Researcher: A phenylalanine set in a loop beside two acidic residues marks this site on WtpC, an archaeal molybdate/tungstate import ATP-binding protein.

The target sequence is MELKMENISIRFGNWAMENLSLDVPSGSFLSIVGPSGCGKTTLLRIIAGLEEPAHGKVFFGSRDVTNVFPEDRDVGFVFQGDSLFSHLDIFGNVAFGPRMKRESGIDVKVAKALELVHLAGMEKRRVTDLSGGEKKRVAISRAIAVAPKMLLLDEPFNGLDGNLRGKMKALLKSLQKKTGLTVLMVTHDLRDAFGLADKVIVLRNGKVEQEGTPKQIISRPKSQFVKDFISD

The starting minibinder, 76 residues long, is DEDLIKMKVGAFWIIRDGAPSNADFERYIAQVMAAEDLYELIDVVDAIADAYPGSPPLHRLLKRLVRKYRRIAAAR

Predicted complex (target, then binder):
Amino acid sequence: MELKMENISIRFGNWAMENLSLDVPSGSFLSIVGPSGCGKTTLLRIIAGLEEPAHGKVFFGSRDVTNVFPEDRDVGFVFQGDSLFSHLDIFGNVAFGPRMKRESGIDVKVAKALELVHLAGMEKRRVTDLSGGEKKRVAISRAIAVAPKMLLLDEPFNGLDGNLRGKMKALLKSLQKKTGLTVLMVTHDLRDAFGLADKVIVLRNGKVEQEGTPKQIISRPKSQFVKDFISD
Amino acid sequence: DEDLIKMKVGAFWIIRDGAPSNADFERYIAQVMAAEDLYELIDVVDAIADAYPGSPPLHRLLKRLVRKYRRIAAAR
């Protein structure tokens, strides 16, 4: 599913995003990077329908979704942090969306979603017994169990050590290749985009500072801000 | 009831994004899921929104959701 954002504007007190435009081809992996407070999460929330822009339009393919509520947008969203139901096993957490929608074949859908995140056969395991990395994979499988058109990831590597970050990166790459999903990921660390994202957008104060491949951003930074951000 | 299901999904999204703790998330989702008709769910979600007047995305978005489904319920 292609994403297009046209002249998006939104204001929170003295902070503003003004006339932001973005085009994400179907089946691509976009990473949005920038420092805390730059607008990364606000942008994802507008795409998900969790935040209403003051001006501009959001398109999924040819469909104007600007004022469509989250329940009608057909996107998966993995929030920062693991908001799993602690009283349910893995099956119960992953099946939550399909059950609420009264879908058929829920057992098969859950099994496929777990296979995609390398948790096949673990349906009856308690979420309280999982590592942080395993909880994140359950959250991803829950988001994809309803077969969404687009996947939104808010800081999916946060809280993971170097070995687990490498495993998560390989997982997301494999997942996108197998599913063909359009994926948008926000992260504060450009290194998370390497070997994963097709395109990077560097945000500063609600504006696109630079756009390019991860390699182009590192080798040809357009400003001192981008140079300093890369060094962090 | 399709409207009931859709409102539960919408509330789930908003509460998952904005709940201040896992305990609050689980408690409020349990209330949302326990509602048996659209009118009950509207009142439940409105009450959750009123518990968070100082949490702008949670309060604002839950109130917006309530307004949507009040209009839908009135049109029945």

How do they meet?

Modeller: Every structure and binding effect here is computed by a prediction model, not measured. That phenylalanine, target F69, faces binder helix 4. Helix 2 lies against target F85, while helix 1 reaches from target M100 to F79.

Researcher: What does P57R do in binder helix 4?

Modeller: Predicted binding is improved, making this the baseline, the design that subsequent mutations build on. Proline has no lasting target contact, whereas arginine rests against target R45, despite their like charges, and hydrogen-bonds to the L50 backbone. The added reach probably helps.

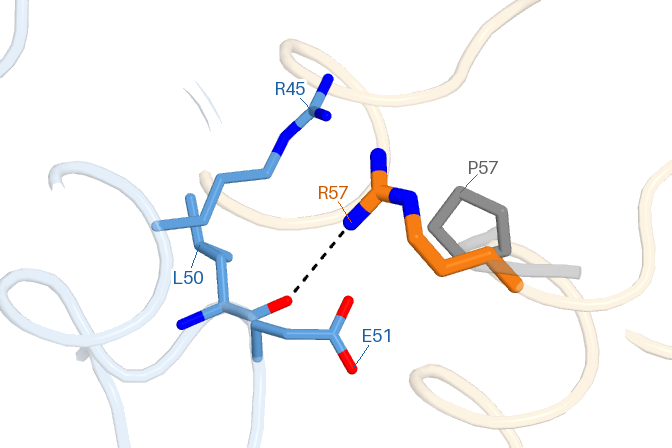
Binder P57R beside target R45, L50 and E51, with the old side chain gray, the new one orange and target residues blue. In every panel, a dashed line is a polar contact in that particular model; the text follows the consensus of the predictions, so the two can differ.

Researcher: And K6Y in helix 1 with R64L in helix 4?

Modeller: Predicted binding is greatly reduced, so both are dropped. In the baseline, binder K6 forms a salt bridge with target D72, and binder R64 bridges to target E52 while touching F69. The variant cannot be placed reliably, so blaming those lost charges is an inference.

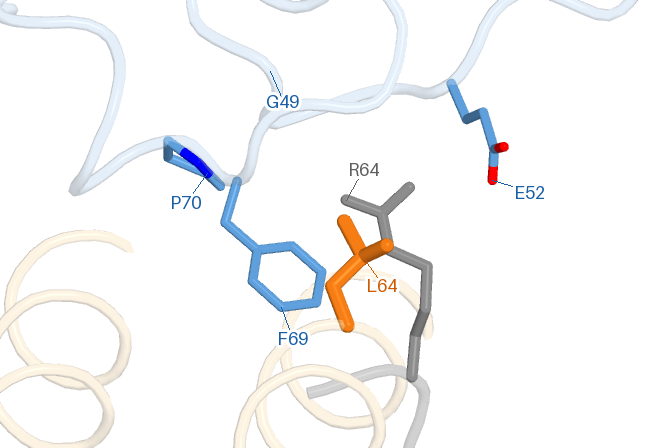
Binder R64L with target G49, E52, F69 and P70.

Researcher: What about V9E in helix 1 with L61Y in helix 4?

Modeller: This step improves predicted binding, and both are kept. Binder E9 stays against target M100 and gains a salt bridge with K101. Binder Y61 retains leucine's contact with target L50, adding hydrogen bonds to E51 and the E52 backbone. Either mutation could be responsible.

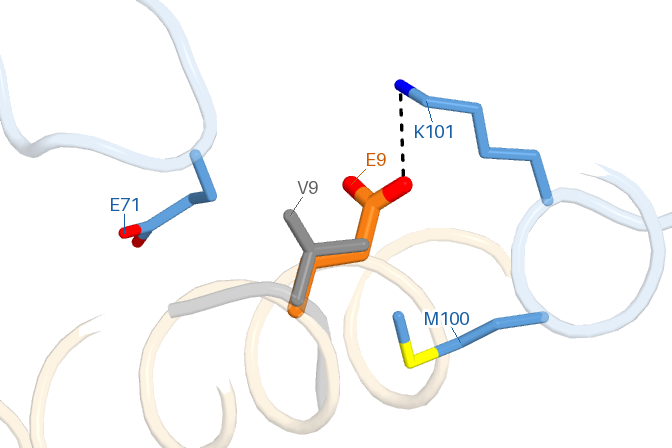
Binder V9E with target E71, M100 and K101.

Researcher: How do Y61Q and L65V fare in helix 4?

Modeller: Predicted binding is essentially unchanged, and the baseline stays. Glutamine trades tyrosine's contacts for a hydrogen bond to the target L50 backbone, while valine, like leucine, touches target F69. The aromatic ring appears dispensable.

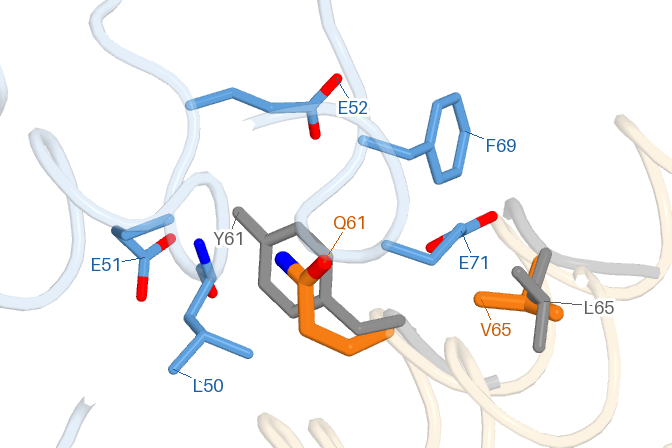
Binder Y61Q and L65V with target L50, E51, E52 and F69.

Researcher: What follows from I29Y in helix 2 with R57Y?

Modeller: The pair reduces predicted binding and is discarded. Binder Y29 adds target H87 to isoleucine's partners, F85 and F96. Binder Y57 hydrogen-bonds to target R45 but gives up arginine's bonds to E51 and the L50 backbone. Binder F12 also loses target F85. These losses may outweigh the gains, though neither mutation is isolated.

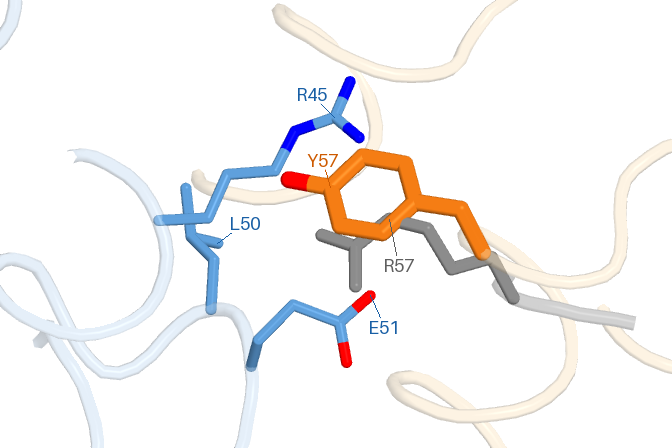
Binder R57Y with target R45, L50 and E51.

Researcher: And F12Y alone, in helix 1?

Modeller: It leaves predicted binding about the same, so F12 stays. Either ring nestles against target F85, F96 and M100, suggesting this hydrophobic patch tolerates a hydroxyl without rewarding it.

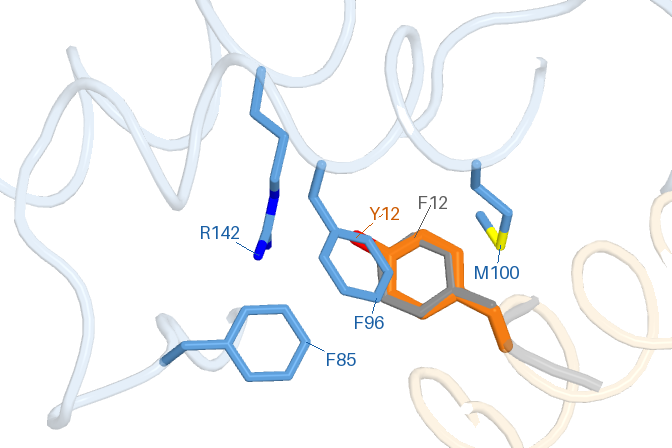
Binder F12Y with target F85, F96, M100 and R142.

Researcher: What happens with Y61R and Y69V in helix 4?

Modeller: Predicted binding is sharply reduced, and neither is kept. Binder R61 forms a salt bridge with target E51 but loses E52 and approaches positive R45. Binder V69 loses tyrosine's hydrogen bond and packing with target E71. Repulsion, lost contacts or both could explain the drop.

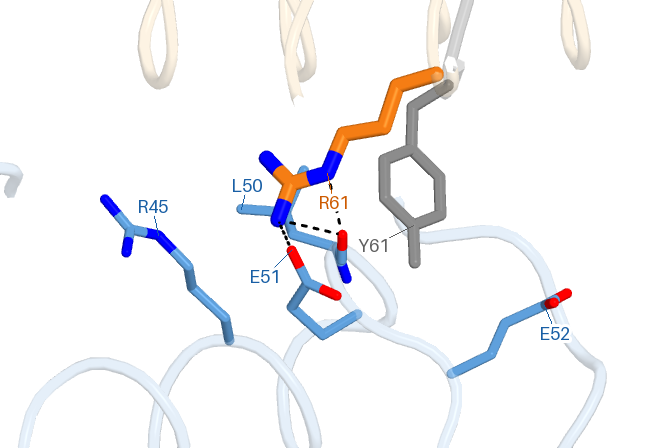
Binder Y61R with target R45, L50, E51 and E52.

Researcher: Suppose Y61Q is paired with R16Q in helix 1?

Modeller: Predicted binding is improved, and both join the baseline. Binder R16 bridges to target D82 but sits near positive R142; neutral glutamine hydrogen-bonds to R142 instead and still touches F79. Binder Q61 bonds to target E52 and the L50 backbone. Since Y61Q brings no gain alongside L65V, relief of repulsion is a plausible, unproven explanation.

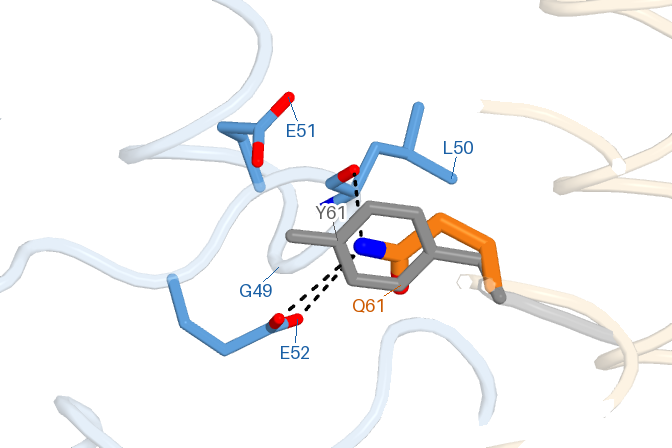
Binder Y61Q with target G49, L50, E51 and E52.

Researcher: What does the reversal E9V do?

Modeller: Predicted binding is effectively unchanged, and E9 remains. Valine loses the salt bridge to target K101 but lies against E71, M100 and K101, so that bridge seems optional here.

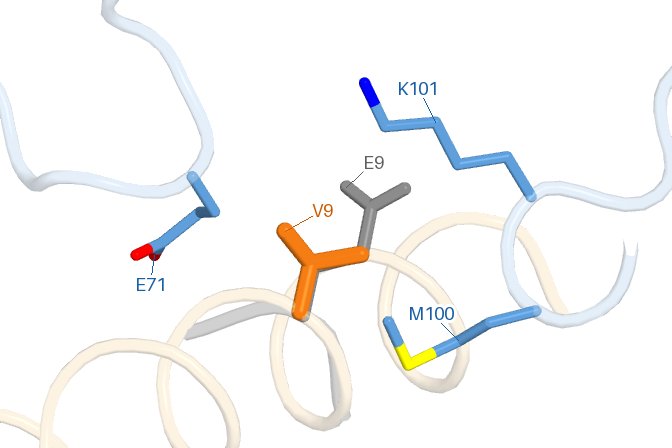
Binder E9V with target E71, M100 and K101.

Researcher: And E9K with D17L, both in helix 1?

Modeller: Together they greatly reduce predicted binding and are set aside. Binder K9 leaves target M100 and K101 for E71. Binder L17 still touches target L50 and F79 but loses aspartate's salt bridge to R45. Both remove an acid facing a positive target residue, which may be the cost.

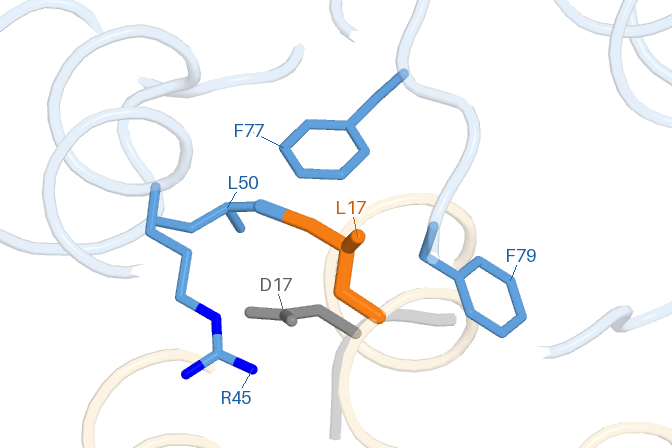
Binder D17L with target R45, L50, F77 and F79.

Researcher: How about Q16L with R64K?

Modeller: With predicted binding about unchanged, the baseline holds. Binder L16 keeps target F79 without glutamine's bond to R142, so that bond looks unnecessary. Lysine preserves arginine's contacts with target E52 and F69, suggesting either long, positive side chain serves.

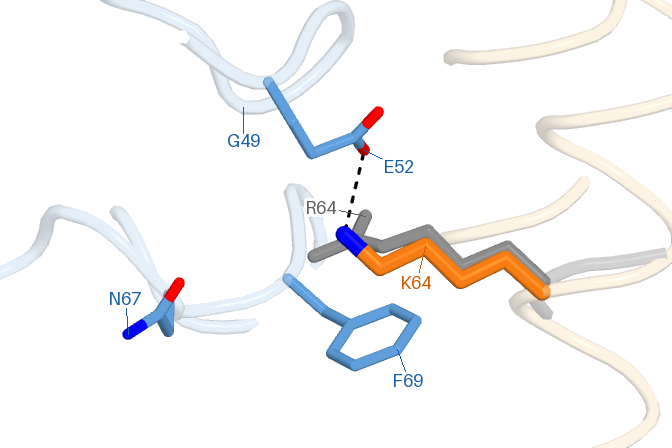
Binder R64K with target G49, E52, N67 and F69.

Researcher: What is the effect of L65H?

Modeller: Predicted binding shows no real change, and leucine stays. Leucine sits against target F69, whereas histidine only grazes F69 and E71, so this packing probably contributes little.

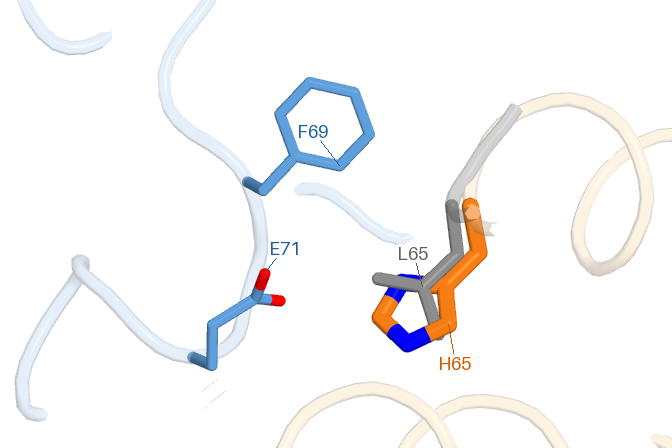
Binder L65H with target F69 and E71.

Researcher: And F12Y combined with D17N?

Modeller: This step reduces predicted binding, so neither is retained. Binder Y12 keeps its hydrophobic partners and hydrogen-bonds to target R142. Binder N17 replaces the salt bridge to target R45 with a hydrogen bond. The lost charge is the likelier cause, although F12Y alone is neutral only as judged on an earlier baseline.

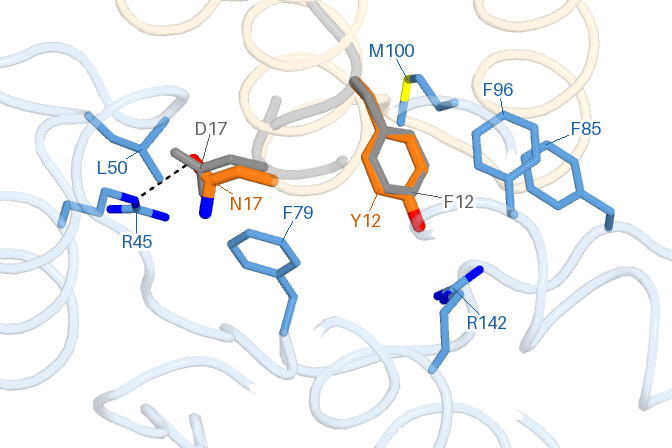
Binder F12Y and D17N with target R45, F79, F85, F96 and R142.

Researcher: What about W13A in helix 1 with Y52N in a binder loop?

Modeller: Predicted binding is improved, and both carry forward. Tryptophan contacts target L50, P70, V75, G76, F77 and F79, while alanine merely brushes L50, P70 and F79. Binder position 52 has no persistent target contact either way. The contacts do not explain this gain.

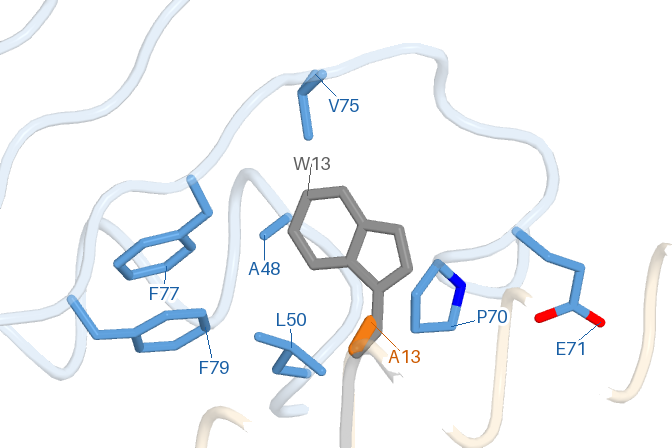
Binder W13A with target L50, P70, V75, F77 and F79.

Researcher: What does V32I do in helix 2?

Modeller: Predicted binding is practically unchanged, and valine stays. Neither side chain engages the target steadily.

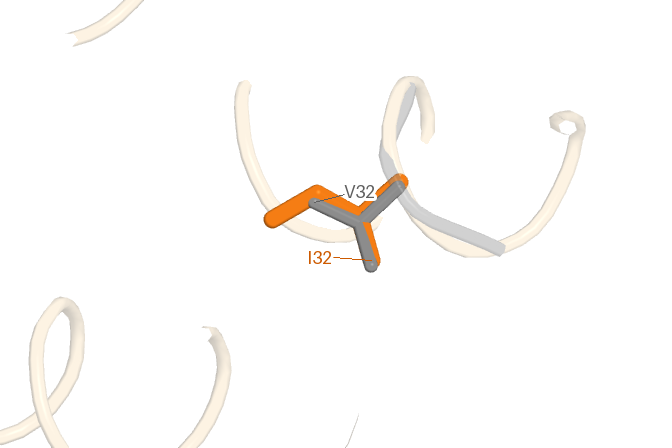
Binder V32I, with no target residue near enough to draw.

Researcher: And K6S with R60A in helix 4?

Modeller: They leave predicted binding much the same and are not adopted. Serine loses lysine's salt bridge to target D72 and only skims E71; alanine loses arginine's bridge to target E51. Both bridges seem expendable, so the earlier K6Y and R64L drop more likely reflects tyrosine's bulk or the loss of binder R64.

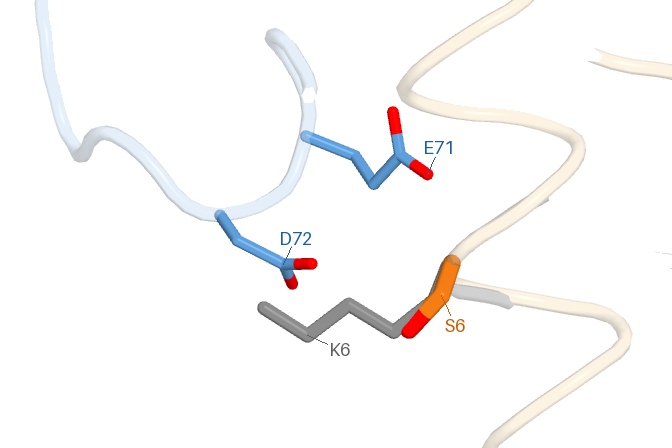
Binder K6S with target E71 and D72.

Researcher: How do K8F and G10Y fare in helix 1?

Modeller: Predicted binding is greatly reduced, and the baseline stands. Binder F8 touches target M100, as lysine does. Where glycine scarcely reaches target E71, tyrosine presses against F69, P70 and E71. Meanwhile binder Q61 loses its packing with target L50, and binder L65 with target F69. The added bulk may push helix 4 aside, though the mutations are not separated.

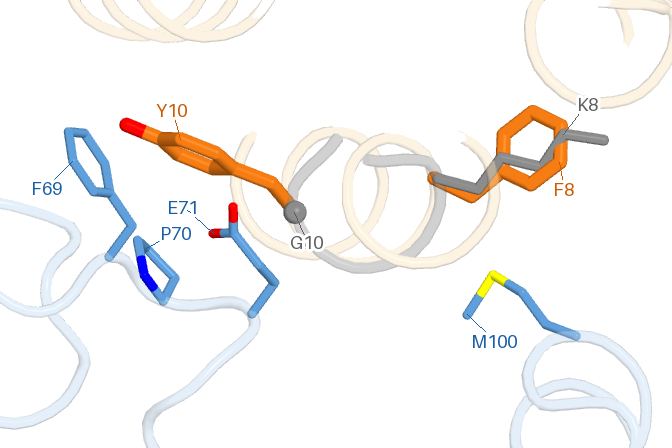
Binder G10Y and K8F with target F69, P70, E71 and M100.

Researcher: Which design is best overall?

Modeller: The one carrying V9E, W13A, R16Q, Y52N, P57R and L61Q. Its predicted binding is greatly improved over the start, and its interface is modelled with confidence.

Its sequence is DEDLIKMKEGAFAIIQDGAPSNADFERYIAQVMAAEDLYELIDVVDAIADANPGSPRLHRQLKRLVRKYRRIAAAR

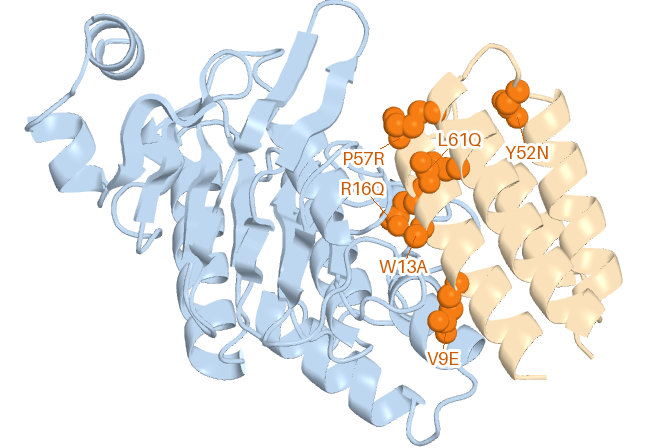
The final complex, with the target pale blue, the binder pale orange and side chains that differ from the start as orange spheres.

Researcher: So what does this target want from a binder?

Modeller: The predictions favor hydrophobic packing with selected charge pairs. Binder F12, F25, I29 and M33 cover the target patch formed by F85, F96 and M100, with binder E26 hydrogen-bonding to target S86 and H87 alongside. Support for binder positions 25, 26 and 33 comes from contacts alone.

They also favor an acid at binder 17 facing target R45, and a neutral residue at binder 16 near target R142. Around target F69 and the acidic E52, E71 and D72, the favored binders have arginine or lysine at 64, lysine at 68 and tyrosine at 69, though none is tested singly. Arginine suits binder 57, and glutamine or tyrosine suits 61. Binder 9 accepts glutamate or valine, 65 is tolerant, and 13 can be small, at least alongside Y52N.

The changes to avoid, all inferred from paired mutations, are removing the charge at binder 17 or 64, placing positive charge at 9 or 61, shrinking 69, and adding aromatic bulk at 6, 8, 10, 29 or 57. More contacts do not by themselves mean better predicted binding.